Designing a nanobody against a mycobacterial barstar domain

How does a binder grip a surface that mixes greasy side chains, acidic groups and the exposed backbone of a beta strand? Each calls for different chemistry, and a short stretch of binder has to suit them all. Here the target is a barstar (barnase inhibitor) domain-containing protein from Mycobacterium, and the binder is a nanobody of 119 residues.

Target sequence: MSYDVMIRRPDTDEVVWEANMTSNLVPMWRRAGADLAEFAGRTTEDVLPNLDAAISAMRAEPDTYRILNPPNGWGDFESCLAFLEAIRDACKTFGGNVVEVCR

Starting nanobody: QVQLAETGGGLVQPGGARTLSCAASESLDVFEYMGWYRQAPGKPRELVAEISRDGGLRYGDSLKGRFTISRDNAANTVNLQMNNLAPEDTALYYCNAKIKVLGFLIGYWGQGTQVTVSS

Every structure and outcome below comes from computational prediction, assessed at the interface, and none is a measurement. Residues are numbered sequentially along each chain, without an antibody numbering scheme.

The nanobody approaches mainly through its CDR3 loop. That loop and the framework residue just after it lie against a target strand running from Val16 to Met21 and the neighbouring helical surface. Each candidate mutates the nanobody and is compared with the parent sequence, the best design up to that point.

Does G107K+Y108L compromise binding relative to the starting sequence?

Prediction: No, it improves it. The binder's Gly107, in CDR3, offers only a backbone hydrogen bond to the backbone of the target's Glu18. Lysine keeps that bond and adds a side chain that rests against Glu18, where a positive charge is plausibly welcome. Leu108 touches the target's Trp17 and Phe94, as the tyrosine did. This candidate alone cannot divide the credit. Both mutations are carried forward as the parent sequence.

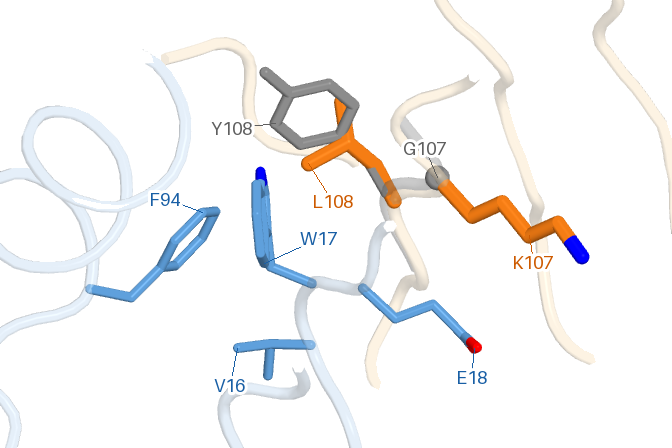
G107K+Y108L beside the target's Val16, Trp17, Glu18 and Phe94, with old side chains in gray, new ones in orange and target residues in blue. The close-ups each come from a single predicted structure, whose polar contacts are dashed; the description keeps to bonds found in a majority of the models.

Is G103H+K107S something I'd regret ordering?

Prediction: Probably, as binding gets worse. In CDR3, Gly103 only grazes the target's Met21, while histidine reaches the target's Ser79. Ser107 retains the backbone bond and still touches Glu18, but lacks lysine's length and charge. That loss may outweigh the new contact, although either mutation could be responsible.

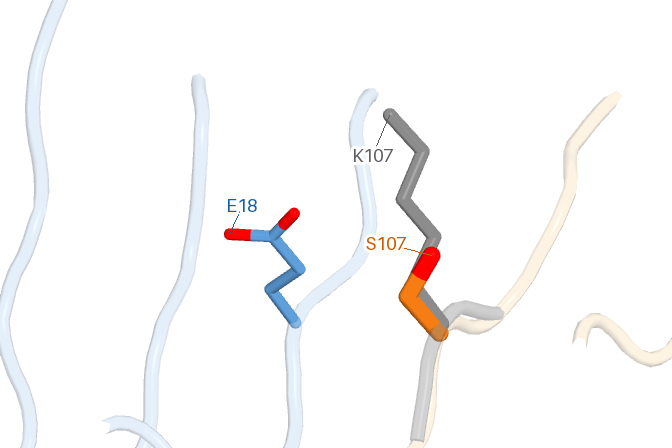
K107S next to the target's Glu18.

True or false: L105P makes the nanobody a weaker binder.

Prediction: True, it becomes weaker. Leu105 in CDR3 hardly meets the target's strand. With proline, this position contacts the target's Asn20 and forms a backbone hydrogen bond to it. The binder also gains contacts from Tyr94 to the target's Glu14 and from Leu102 to its Ala82. However, the binder's Phe104 leaves Ala19, Leu108 leaves Phe94, and Trp109 loses a hydrogen bond to Glu18. The loop seems to shift, trading away contacts worth more than those it gains.

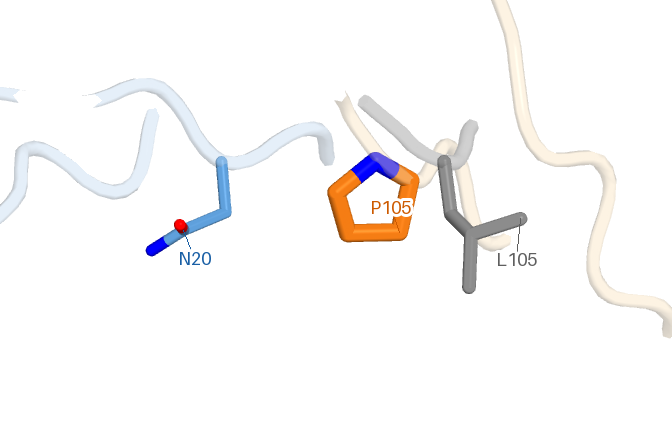
L105P next to the target's Asn20.

Claim: the L108F candidate binds better than the parent sequence. Agree or disagree?

Prediction: Disagree, it binds worse. Phenylalanine touches the same target residues as leucine, Trp17 and Phe94, so the contacts do not explain the drop. A branched aliphatic side chain may simply fit against these rings better than another ring does.

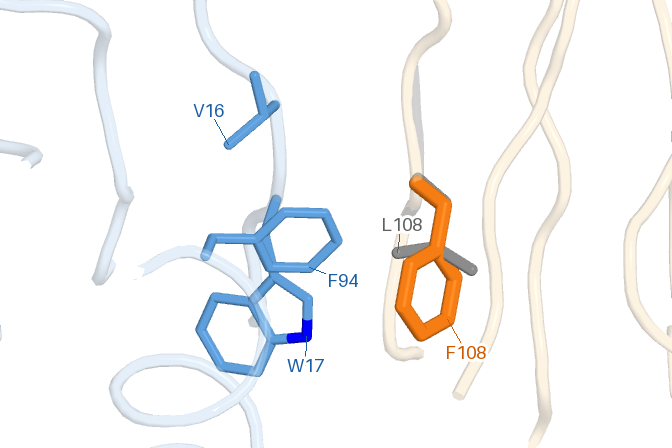
L108F among the target's Val16, Trp17 and Phe94.

Is L108G favourable or unfavourable for binding?

Prediction: Strongly unfavourable. Glycine gives up the packing against the target's Trp17 and Phe94 and merely brushes its Val16. A new contact between the binder's Leu102 and the target's Ala82 does not compensate. Covering this aromatic patch appears to matter a great deal, and glycine may also loosen the backbone.

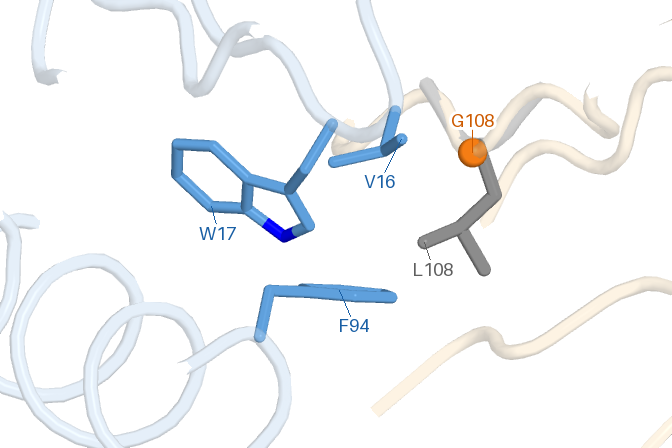
L108G with the target's Val16, Trp17 and Phe94.

Does L102F+L105A compromise binding relative to the parent sequence?

Prediction: Yes, it does. At CDR3 position 102, phenylalanine lies against the target's helical Glu78 and Ser79, just as leucine does. Ala105 gains a backbone hydrogen bond to the target's Asn20, and the binder's Tyr94 gains a hydrogen bond to Glu14, but the binder's Phe104 loses Ala19. This echoes the proline candidate and hints that replacing Leu105 reseats the loop, though Phe102 may share the blame.

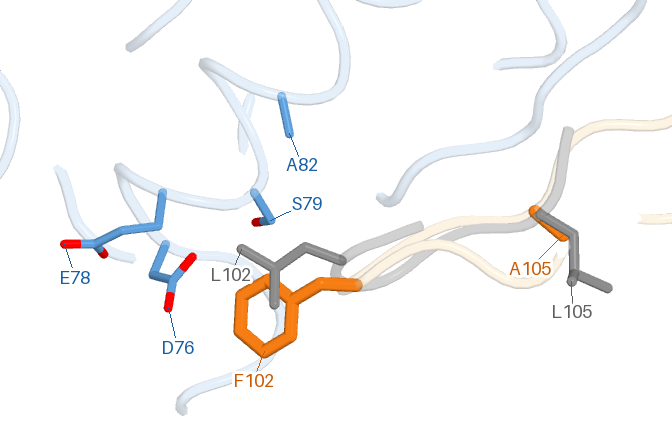
L102F+L105A near the target's Asp76, Glu78, Ser79 and Ala82.

Would I regret ordering K107G?

Prediction: Probably, since binding weakens. The backbone hydrogen bond to the target's Glu18 survives, but the side-chain contact disappears. Because this reverses just one of the first two mutations, it shows that lysine contributes in its own right, perhaps through packing, charge attraction or a steadier backbone.

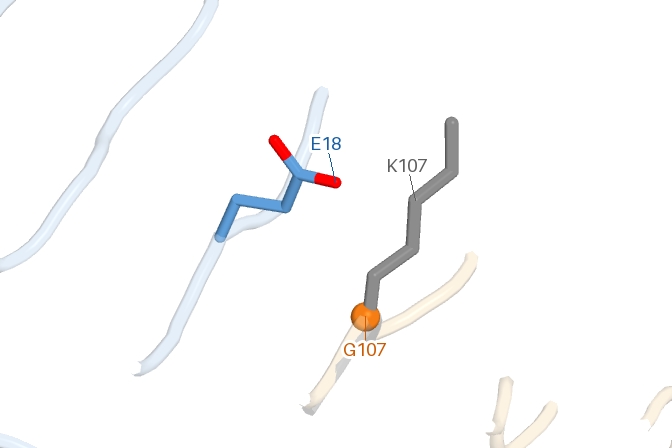
K107G next to the target's Glu18.

True or false: G103D weakens the nanobody's hold on the target.

Prediction: False, it strengthens it. Where glycine only skims the target's Met21, aspartate makes a hydrogen bond to the target's Ser79. A short carboxylate is a natural partner for a serine hydroxyl. That bond seems to outweigh two lost contacts, from the binder's Leu102 to Ser79 and from its Phe104 to Ala19. Losing Ala19 is therefore not decisive by itself. G103D joins G107K+Y108L in the parent sequence.

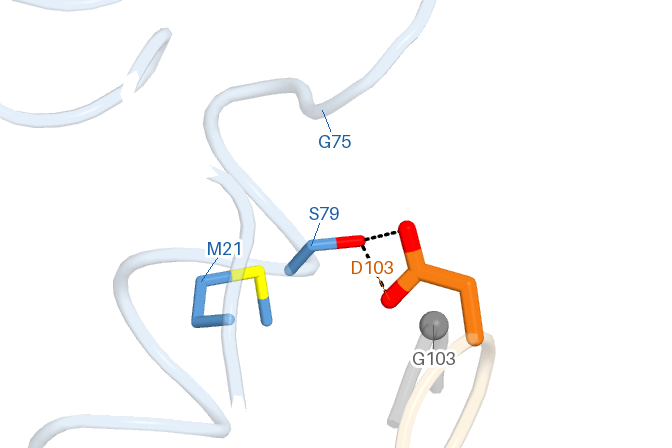
G103D near the target's Met21, Gly75 and Ser79.

Claim: F104P+I106T improves on the parent sequence. Agree or disagree?

Prediction: Disagree, it binds far worse, and the model can no longer place the nanobody with confidence. In the parent, CDR3's Phe104 nestles among the target's Met21, Ala82, Phe83 and Ala86, while Ile106 covers its Trp17 and Ala86. Both replacements shrink this hydrophobic surface, and proline also constrains the backbone. Their separate effects cannot be told apart here.

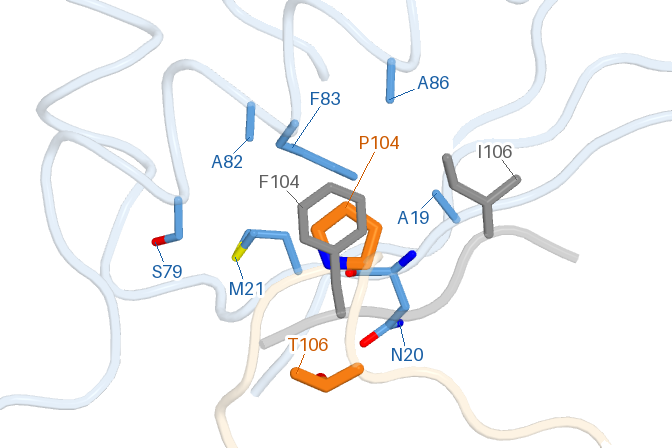
F104P+I106T with the target's Ala19, Met21, Ala82, Phe83 and Ala86.

Is L102N favourable or unfavourable for binding?

Prediction: Unfavourable. Asparagine exchanges leucine's packing on the target's Glu78 for a hydrogen bond to its Ser79, and the binder's Ile106 slips off the target's Ala86. Ser79 already has a partner in the parent, so another may be worth less than the packing given up.

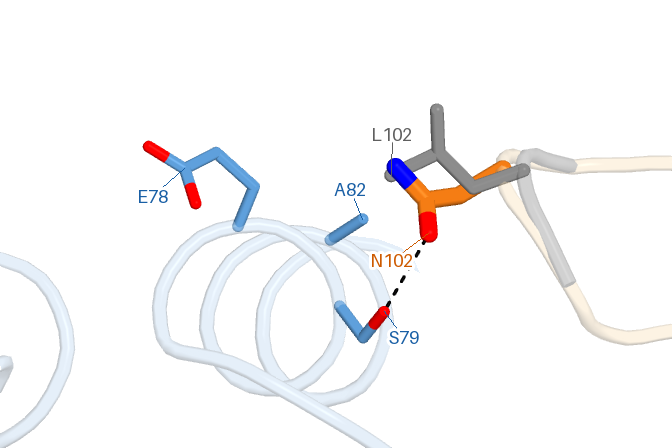
L102N beside the target's Glu78, Ser79 and Ala82.

Does L102S+K107H compromise binding?

Prediction: Yes, severely. Ser102 loses the target's Glu78 and only just reaches its Ser79 and Ala82. His107 keeps both kinds of contact with Glu18 but is usually uncharged. The binder's Phe104 regains Ala19, yet its Ile106 leaves Ala86, and its framework Gln3 loses the parent's contacts with the target's Thr93 and Phe94. The interface appears to loosen in several places, with neither mutation singled out.

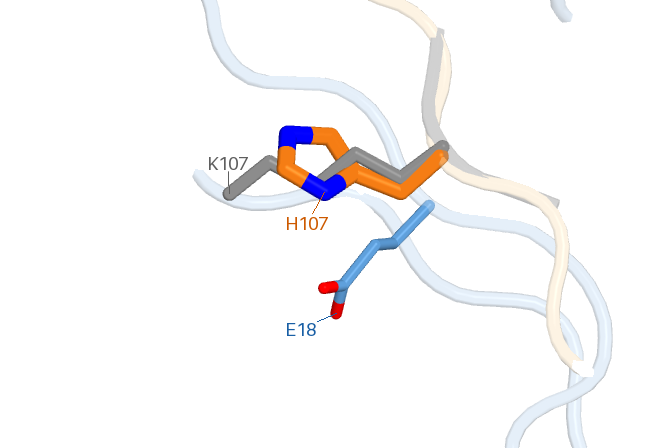
K107H next to the target's Glu18.

Is V101Y+I106L an order I'd regret?

Prediction: Very likely, as binding gets much worse and no reliable bound arrangement emerges. Val101 in CDR3 makes only glancing contact with the target's Ala82, and tyrosine adds considerable bulk there. Leucine keeps isoleucine's greasiness but moves the branch that shapes its fit against the target's Trp17 and Ala86. Crowding or a poorer fit could be at work, but there are no dependable contacts to say which.

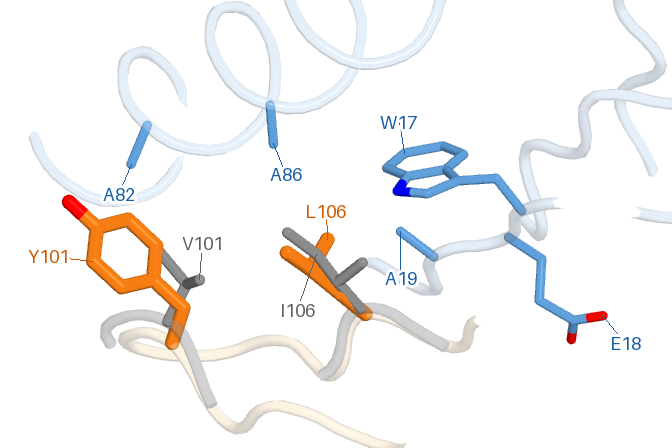
V101Y+I106L near the target's Trp17, Ala19, Ala82 and Ala86.

True or false: F104R makes the nanobody a weaker binder.

Prediction: True, much weaker, and the model again fails to settle on a pose. This time position 104 changes alone. The pocket formed by the target's Met21, Ala82, Phe83 and Ala86 is nonpolar and offers nothing to offset a buried charge. The phenyl ring thus looks like an anchor for the whole loop.

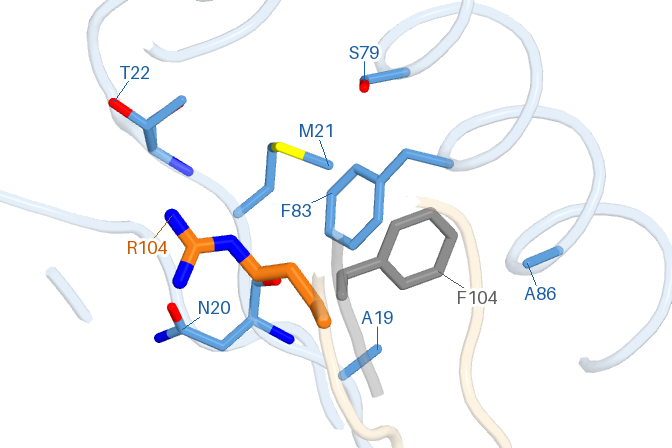
F104R, superimposed on the parent's pose, among the target's Ala19, Met21, Ser79, Phe83 and Ala86.

Claim: I106H+L108F binds better than the parent sequence. Agree or disagree?

Prediction: Disagree, it binds far worse. His106 still touches the target's Trp17 but no longer its Ala86. Phe108 keeps the target's Trp17 and Phe94, while the binder's Gln3 loses Thr93 and Phe94. L108F was already unfavourable in an earlier parent, and the larger drop here suggests that a polar ring at 106 adds to the cost.

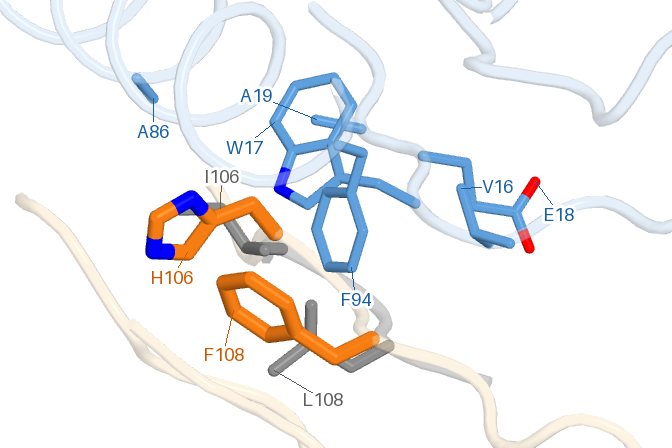
I106H+L108F with the target's Val16, Trp17, Ala86 and Phe94.

Is Y33F+K107S favourable or unfavourable for binding?

Prediction: Unfavourable. Position 33, in CDR1, has no consistent contact with the target as either residue. Ser107 keeps its backbone bond and contact with the target's Glu18, but the binder's Gln3 leaves Thr93 and Phe94, and its Ile106 leaves Ala86. Losing lysine is the likelier cause, given the other results at 107, though an indirect effect of Phe33 remains possible.

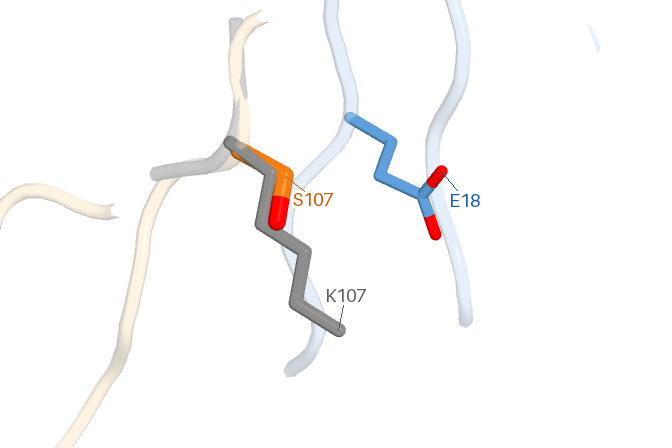
K107S beside the target's Glu18.

Does I106Q compromise binding relative to the parent sequence?

Prediction: Yes, it weakens it. Glutamine still touches the target's Trp17 and Ala86 and even adds a hydrogen bond to Trp17, while the binder's Gln3 loses Thr93 and Phe94. The new bond may not repay the cost of putting an amide where isoleucine's nonpolar branches sit.

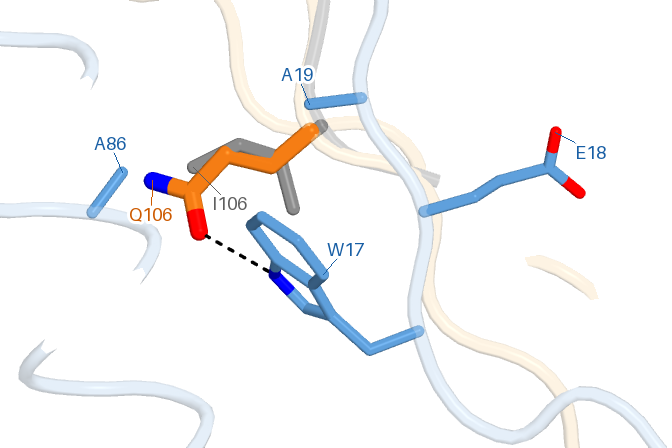
I106Q among the target's Trp17, Glu18, Ala19 and Ala86.

The best design overall carries G103D+G107K+Y108L. It is predicted to bind far better than the starting nanobody, with a confidently modelled interface.

Final nanobody: QVQLAETGGGLVQPGGARTLSCAASESLDVFEYMGWYRQAPGKPRELVAEISRDGGLRYGDSLKGRFTISRDNAANTVNLQMNNLAPEDTALYYCNAKIKVLDFLIKLWGQGTQVTVSS

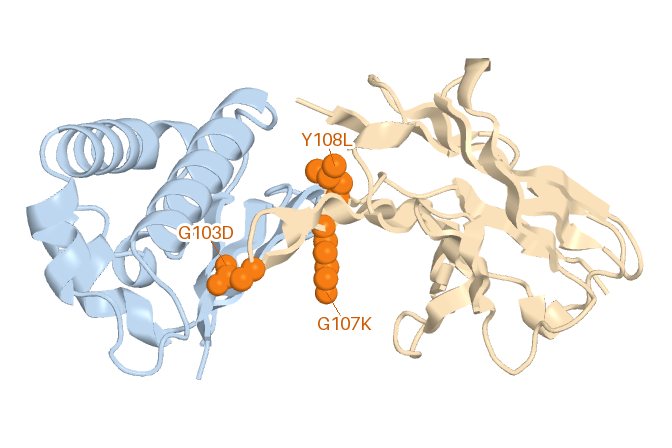
The whole final complex, with the target in pale blue, the nanobody in pale orange and the side chains that differ from the start as orange spheres.

What, then, does this target want? The predictions favour a row of well-fitted hydrophobic side chains on the binder: Phe104 in the pocket of the target's Met21, Ala82, Phe83 and Ala86, Ile106 across its Trp17 and Ala86, and Leu108 against its Trp17 and Phe94. Beside them, the binder's Lys107 and Trp109 pair backbone to backbone with the target's Glu18 and Val16, with lysine preferred at 107 among the residues tried. On the helical side, the predictions favour aspartate at 103 to hydrogen-bond with the target's Ser79 and leucine at 102 to rest on its Glu78. The binder's Gln1 and Gln3 add peripheral contacts around the target's Thr93.

The predictions argue against a charge at 104, polar replacements at 102 or 106, glycine or phenylalanine at 108, and disturbing Leu105, despite how little it touches. An added hydrogen bond is no guarantee of better predicted binding, and it seems to pay here only when the hydrophobic anchors stay largely in place.